Researcher: This site on Protein ElaA asks a binder to cover hydrophobic side chains while satisfying the charges and backbone groups around them. Our candidate is a 71-residue minibinder.

Target: MEWKLKKFKELSVEEMYEILRVRDQVFIVEQECPYQDIDSKDKNAYHLFAHDNDAIIAYLRILEKGVSYDEISIGRVLINKDYRGKGLARELMLKAIEFIENNMNEKEIKISAQAYLLDFYRSLGFNEVSDVYLEDNIPHIDMLYKKNI

Starting binder: MPPRRRSRRQRLRMSEADFERFMRAYERMLRRLARDNDNDFGGLSDEDIERFMRFMRRYYREHGAYDDFDQ

Predicted structure:
């Protein structure tokens, strides 16, 4: 298993295809949620993923300040269903936080979290900063991570 | 036409009947995910799902059922 972090233009065609395939599988097919997953924000994102040969195992994207929020944001957090049960979700998020802090030199991260995962994100240092809202009929809460709080 | 991003967010401002219908459908989805997944994120044990449902109902009672008179 190998971890990669790449800007959009650094992705091979094969990598981009597999990223989009696994996002479709998880967010649309598994969740039975038709929505526009490809929202052009991918072009201005860092893509963090683990892979084994051609398979994407874990993935998220990191959006720069001002794209979705004033803060840096993380989205599209997933573990490929064939690789679940291995504790990878926490490792994935910690790698993203490390990159944001050490390489992007940023101290704040804002996310739109599915509300049933509140305890997971709280365990990583995120705290709620909005009311519950529905996005595509899925309950969400905005959450903020601040280093040194 | 208003910005699409703002129009896709929806507050929990719905009738109690609509809210309960939504919550039953969403609970079924979470329990299906629990059967089909080893859970890397947590939140899908029977106890976790019950706690989440209580949280959502409490939230709806405190913020979701508004009087339309002042809106």

Modeller: Every structure and binding outcome here is computed rather than measured. Initially, the binder's early loop lies along target Asp131 to Leu134, and its two helices cover target Tyr116, Val132 and Pro139. The loop between them sets binder Phe41 in a hydrophobic pocket.

Researcher: With that as the current lead, is F22W+F55W+Y59F bad news for binding?

Modeller: Yes, predicted binding suffers greatly. Without its hydroxyl, binder residue 59 loses hydrogen bonds to target Asp131 and the Val132 backbone. Binder Trp55 loses target Ile141 and the pose shifts, although binder Trp22 hydrogen-bonds to the target's Asn137 backbone.

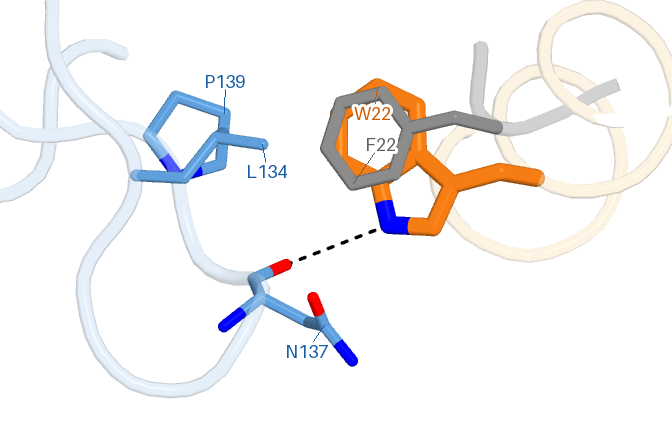
F22W beside target Leu134, Asn137 and Pro139, with the old side chain gray, the new orange and target residues blue. Dashes in these pictures mark polar contacts in a single prediction; a bond that most other predictions lack is treated as absent in the text.

Researcher: Does R5L+L30F+D40T leave binding intact?

Modeller: No, it severely impairs predicted binding, and no reliable pose emerges. Binder Leu30 had touched target Tyr116, and binder Asp40 had hydrogen-bonded to the target backbone at Gly85 and Leu88. Disturbing either could matter.

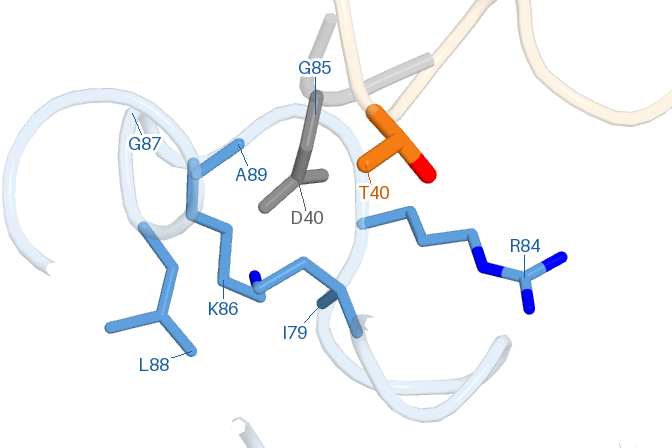
D40T beside target Ile79, Arg84, Gly85 and Leu88.

Researcher: If we swap in R9F+F41I+L44W, does the binder hold on any differently?

Modeller: Yes, it is predicted to lose hold badly, with no dependable placement. Phenylalanine cannot reproduce binder Arg9's salt bridge to target Asp142, while the other changes reshape side chains facing the pocket and target Tyr116.

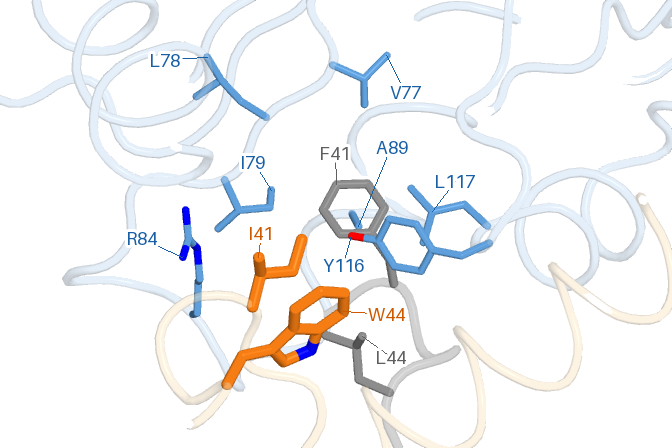
F41I+L44W laid onto the earlier pose, near target Val77, Tyr116 and Leu117.

Researcher: Claim: F41V+F55V+M56F binds better than the current lead. Agree or disagree?

Modeller: Disagree; modelled binding is far worse, and the pose is uncertain. The valines may underfill the pocket and the patch at target Val132 and Ile141, while binder Phe56 may fit less readily than flexible methionine.

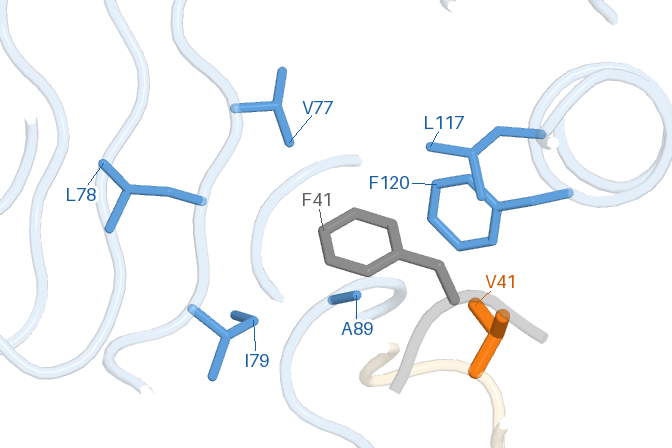
F41V laid onto the earlier pose, among target Val77, Ala89 and Phe120.

Researcher: Categorise L33F+D38L+L44F: affinity-enhancing, reducing or neutral.

Modeller: Strongly affinity-reducing, as computed. Binder residue 38 trades target Gly85 for Glu30 and Arg84. Nearby, binder Asp40 loses its bond to target Leu88 and binder Phe41 loses target Ile79, suggesting a less well seated loop.

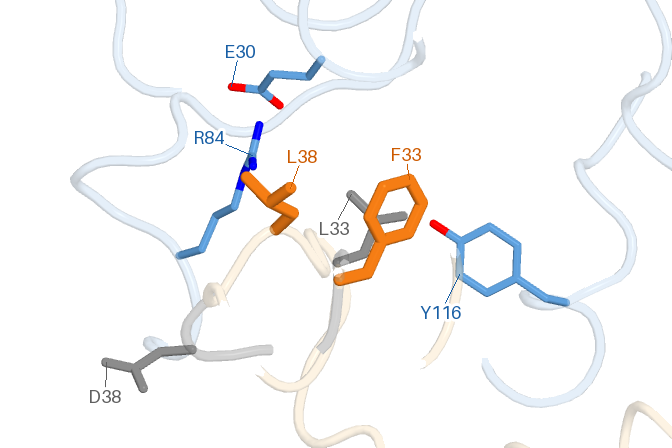
L33F+D38L near target Glu30, Arg84 and Tyr116, with the old binder laid onto the new pose.

Researcher: Any binding benefit from F22Y+N37Y+L44P?

Modeller: None; it's a large predicted liability. Binder Tyr22 hydrogen-bonds to the target's Asn137 backbone, but binder Tyr37 only grazes target Arg84, where asparagine had packed. The pose moves, and binder Arg11's salt bridge to target Asp131 disappears.

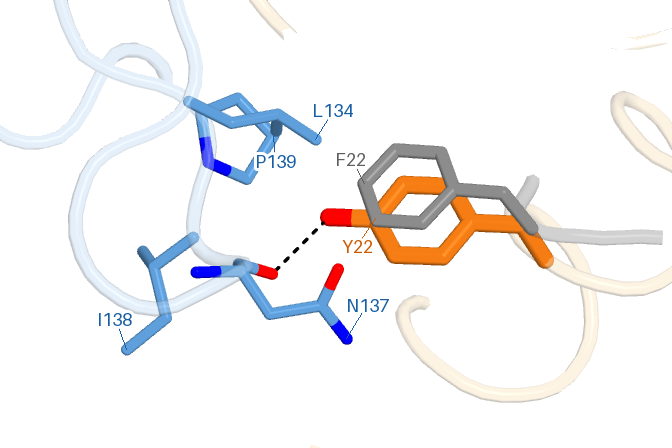
F22Y beside target Leu134, Asn137 and Pro139.

Researcher: Frankly, is F52H bad news for binding?

Modeller: No, good news: predicted binding rises, making this the current lead. In the second helix, histidine keeps target Ala115 and Tyr116 but gives up Pro139. A smaller, more polar ring may suit this spot, though the contacts don't explain the gain.

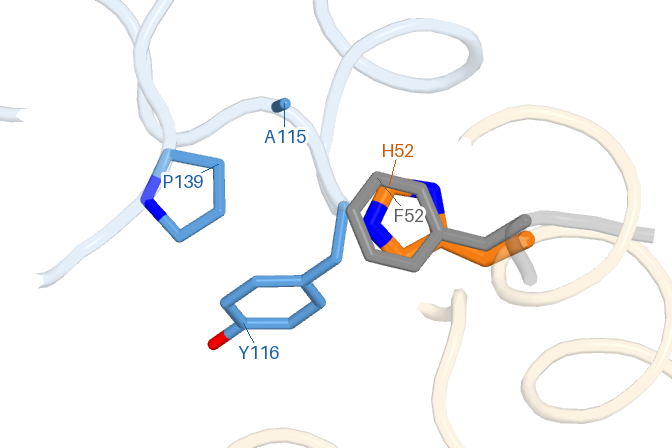
F52H beside target Ala115, Tyr116 and Pro139.

Researcher: Does F55W leave binding intact?

Modeller: Yes, essentially untouched in the prediction, so the lead stays. Both rings rest against target Val132 and Ile141; the extra bulk finds no new partner.

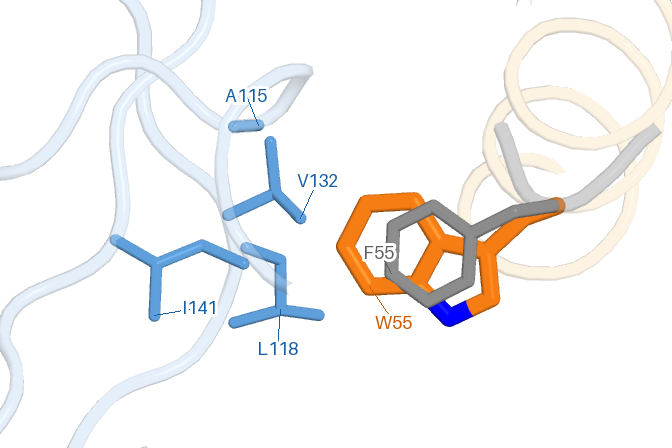
F55W beside target Leu118, Val132 and Ile141.

Researcher: With S7G+L12Y+F41L, does the binder hold on differently?

Modeller: Yes, its modelled hold weakens. Binder residue 12 leaves target Leu134, and binder Leu41 stays in the pocket without reaching target Leu78 or Ile79. The pose also shifts, and no single change can be blamed.

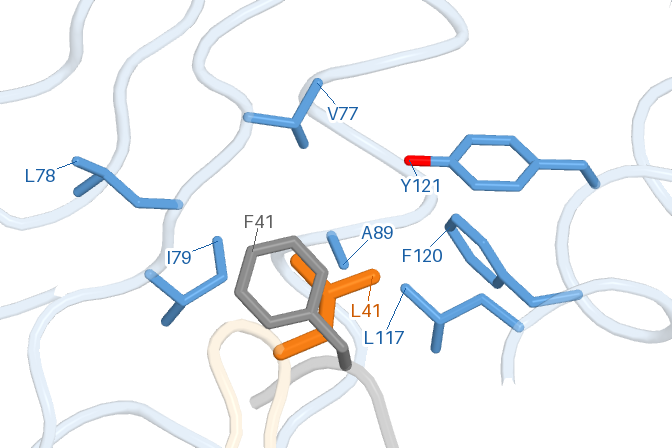
F41L among target Val77, Leu78, Ile79 and Phe120, with the old binder laid onto the new pose.

Researcher: Claim: L33F beats the current lead. Agree?

Modeller: Disagree; it is expected to bind far worse. This first-helix leucine only brushed the target, whereas phenylalanine presses against target Tyr116 and Leu117. Binder Leu44 loses that tyrosine, and binder Arg32 loses its salt bridge to target Glu32. The ring seems to wedge the binder into a different pose.

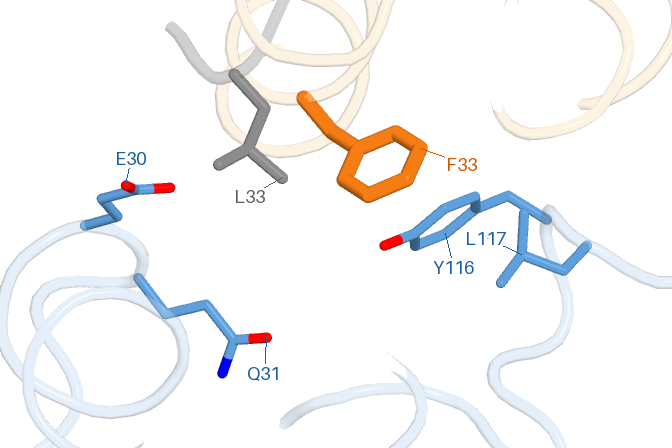
L33F beside target Glu30, Gln31, Tyr116 and Leu117.

Researcher: Is F41W affinity-enhancing, reducing or neutral?

Modeller: Affinity-reducing, by prediction. Tryptophan retains target Val77, Ala89, Leu117 and Phe120 but loses Leu78 and Ile79. Its larger ring probably matches the pocket's shape less well.

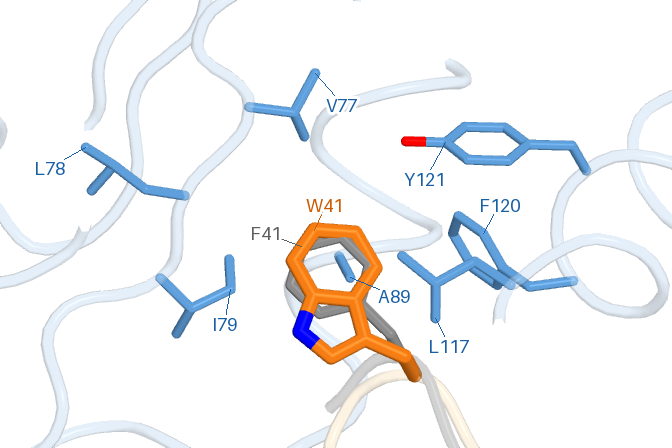
F41W among target Val77, Ile79, Leu117 and Phe120.

Researcher: Any benefit from P3G+R4G+D36S?

Modeller: No predicted benefit, no harm, so it isn't kept. Binder positions 3 and 4 have no lasting target contact either way, and position 36 only skims target Arg84.

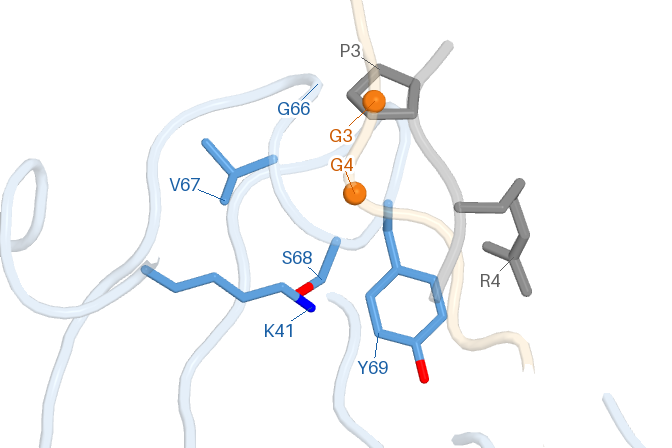
P3G+R4G with target Lys41, Ser68 and Tyr69.

Researcher: Is L30D bad news for binding?

Modeller: Yes, computed binding suffers greatly, leaving no trustworthy pose. Binder Leu30, in the first helix, lay against target Tyr116. Aspartate probably sacrifices that hydrophobic contact and brings a charge that is costly to bury.

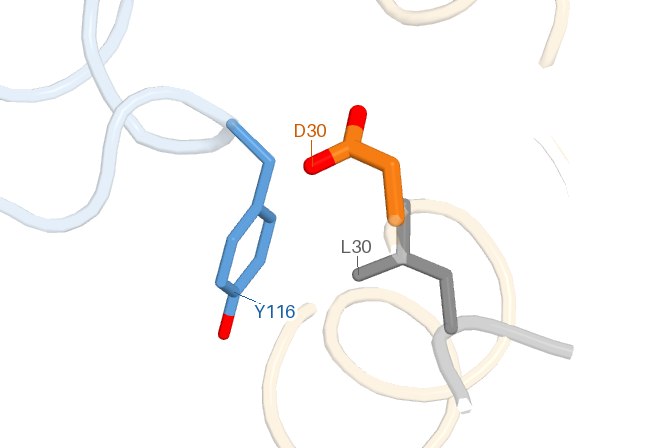
L30D beside target Tyr116.

Researcher: Does R6S+N39D+D40P leave binding intact?

Modeller: Yes, and predicted binding improves; this mutant becomes the current lead. Binder Pro40 gives up aspartate's bonds to target Gly85 and Leu88, instead touching target Val26 and Gln31 while its backbone hydrogen-bonds to target Ile79 and Arg84. Binder Asp39 bonds to target Arg84 and Tyr116, while binder Ser6 stays unengaged. The loop appears better seated in the shifted pose, though the changes' shares are unknown.

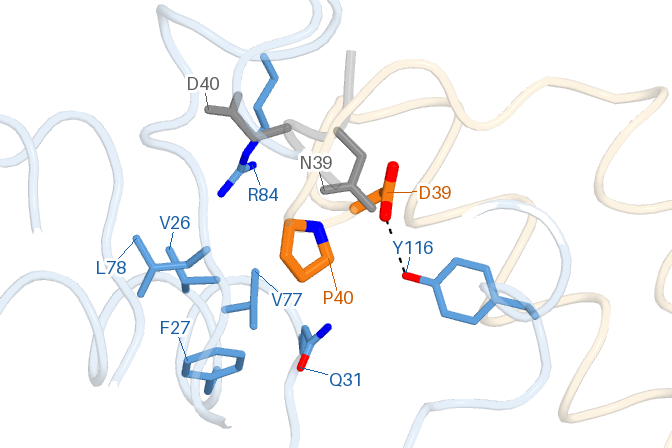
N39D+D40P near target Val26, Gln31, Arg84 and Tyr116, with the old binder laid onto the new pose.

Researcher: If we swap in R8N+D36Q+H52Y, does the hold change?

Modeller: Yes, the predicted hold falls sharply, with no credible pose. Binder Arg8's salt bridge to target Glu135 becomes impossible, and tyrosine might crowd target Ala115 and Tyr116, where histidine sat. Both explanations are tentative.

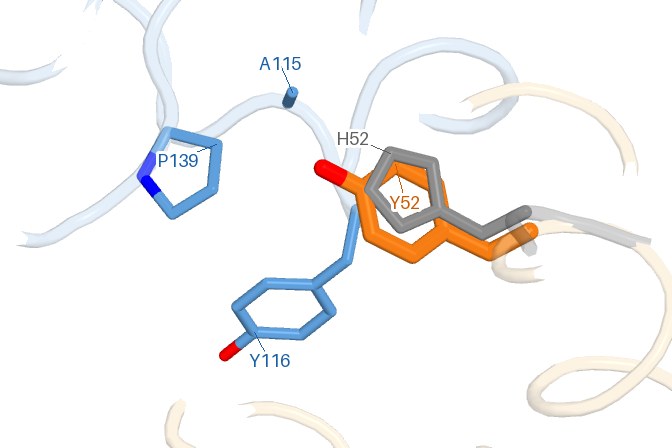
H52Y beside target Ala115, Tyr116 and Pro139.

Researcher: Claim: S7G makes a better binder. Agree or disagree?

Modeller: Disagree; it's modelled as about equal, and the lead stands. Neither residue at this early loop position engages the target consistently.

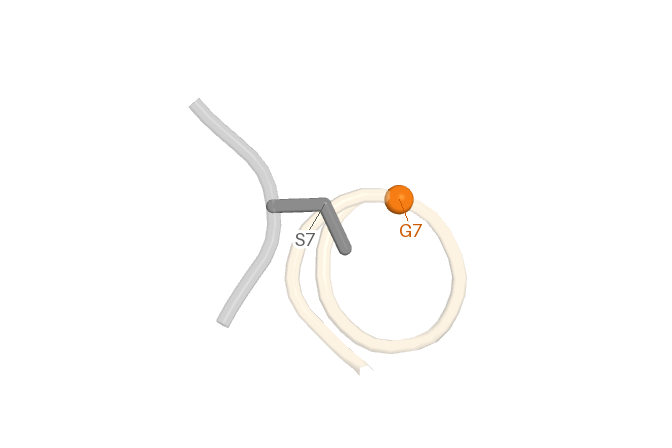
S7G, with no target residue close enough to draw.

Researcher: How would you categorise Y26W+F41L+R51Y?

Modeller: Strongly affinity-reducing in the prediction. Replacing binder Arg51 removes a salt bridge to target Asp119. Binder Leu41 loses target Tyr121 and a backbone hydrogen bond with target Gly85, while binder Trp26 keeps target Pro139. Contacts gained elsewhere apparently don't compensate.

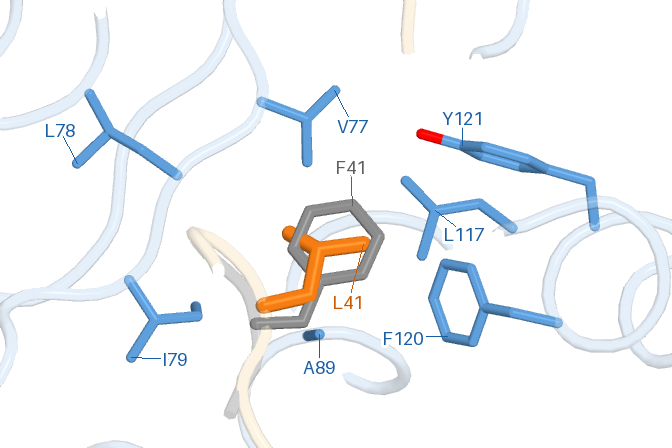
F41L among target Val77, Leu117, Phe120 and Tyr121.

Researcher: Any binding benefit from P3F+M29W+F41L?

Modeller: Yes, a predicted benefit, and it becomes the current lead. Where methionine hardly reached target Ile138, binder Trp29 packs against target Ile138 and Gln31 and hydrogen-bonds to the latter's backbone. Binder Pro40 gains target Phe27, binder Phe3 stays unengaged, and binder Leu41 again sheds target Tyr121 and Gly85. Tryptophan plausibly helps, but no mutant isolates it.

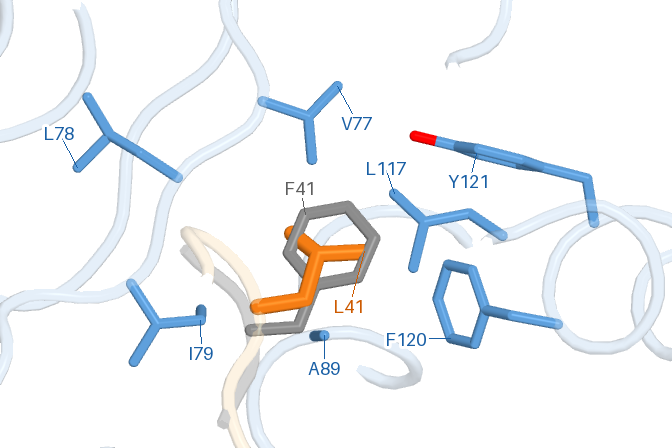
F41L among target Val77, Ala89, Leu117 and Phe120.

Researcher: Which design is best overall?

Modeller: The one carrying P3F+R6S+M29W+N39D+D40P+F41L+F52H. It is predicted to bind far better than the start, with a confidently modelled interface.

Final binder: MPFRRSSRRQRLRMSEADFERFMRAYERWLRRLARDNDDPLGGLSDEDIERHMRFMRRYYREHGAYDDFDQ

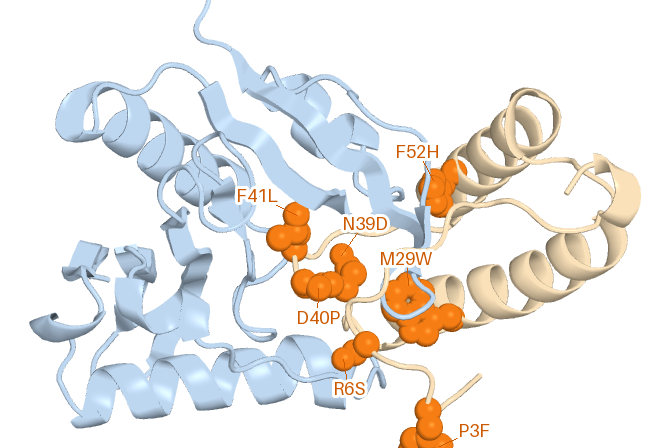
The final complex, with the target pale blue, the binder pale orange and side chains that differ from the start as orange spheres.

Researcher: So what does this target want from a binder?

Modeller: The predictions favor a hydrophobic residue at binder position 41, in the pocket formed by target Val77, Ala89, Leu117 and Phe120. Phenylalanine serves, leucine appears in both better and worse combinations, and tryptophan does worse. Beside it, binder Asp39 and Pro40 are favored together, hydrogen-bonding through their backbones.

On the binder's helices, they favor Leu30 and His52 against target Tyr116, an aromatic ring at 55 against target Val132 and Ile141, and probably tryptophan at 29 between target Gln31 and Ile138. The best design also keeps its polar links: binder Arg9, Arg32 and Arg51 pair with target Asp142, Glu32 and Asp119 respectively, and binder Tyr59 hydrogen-bonds to target Asp131, though none is tested alone.

They disfavor aspartate at binder position 30 and phenylalanine at 33, both beside target Tyr116. Changes confined to positions with little target contact make little predicted difference.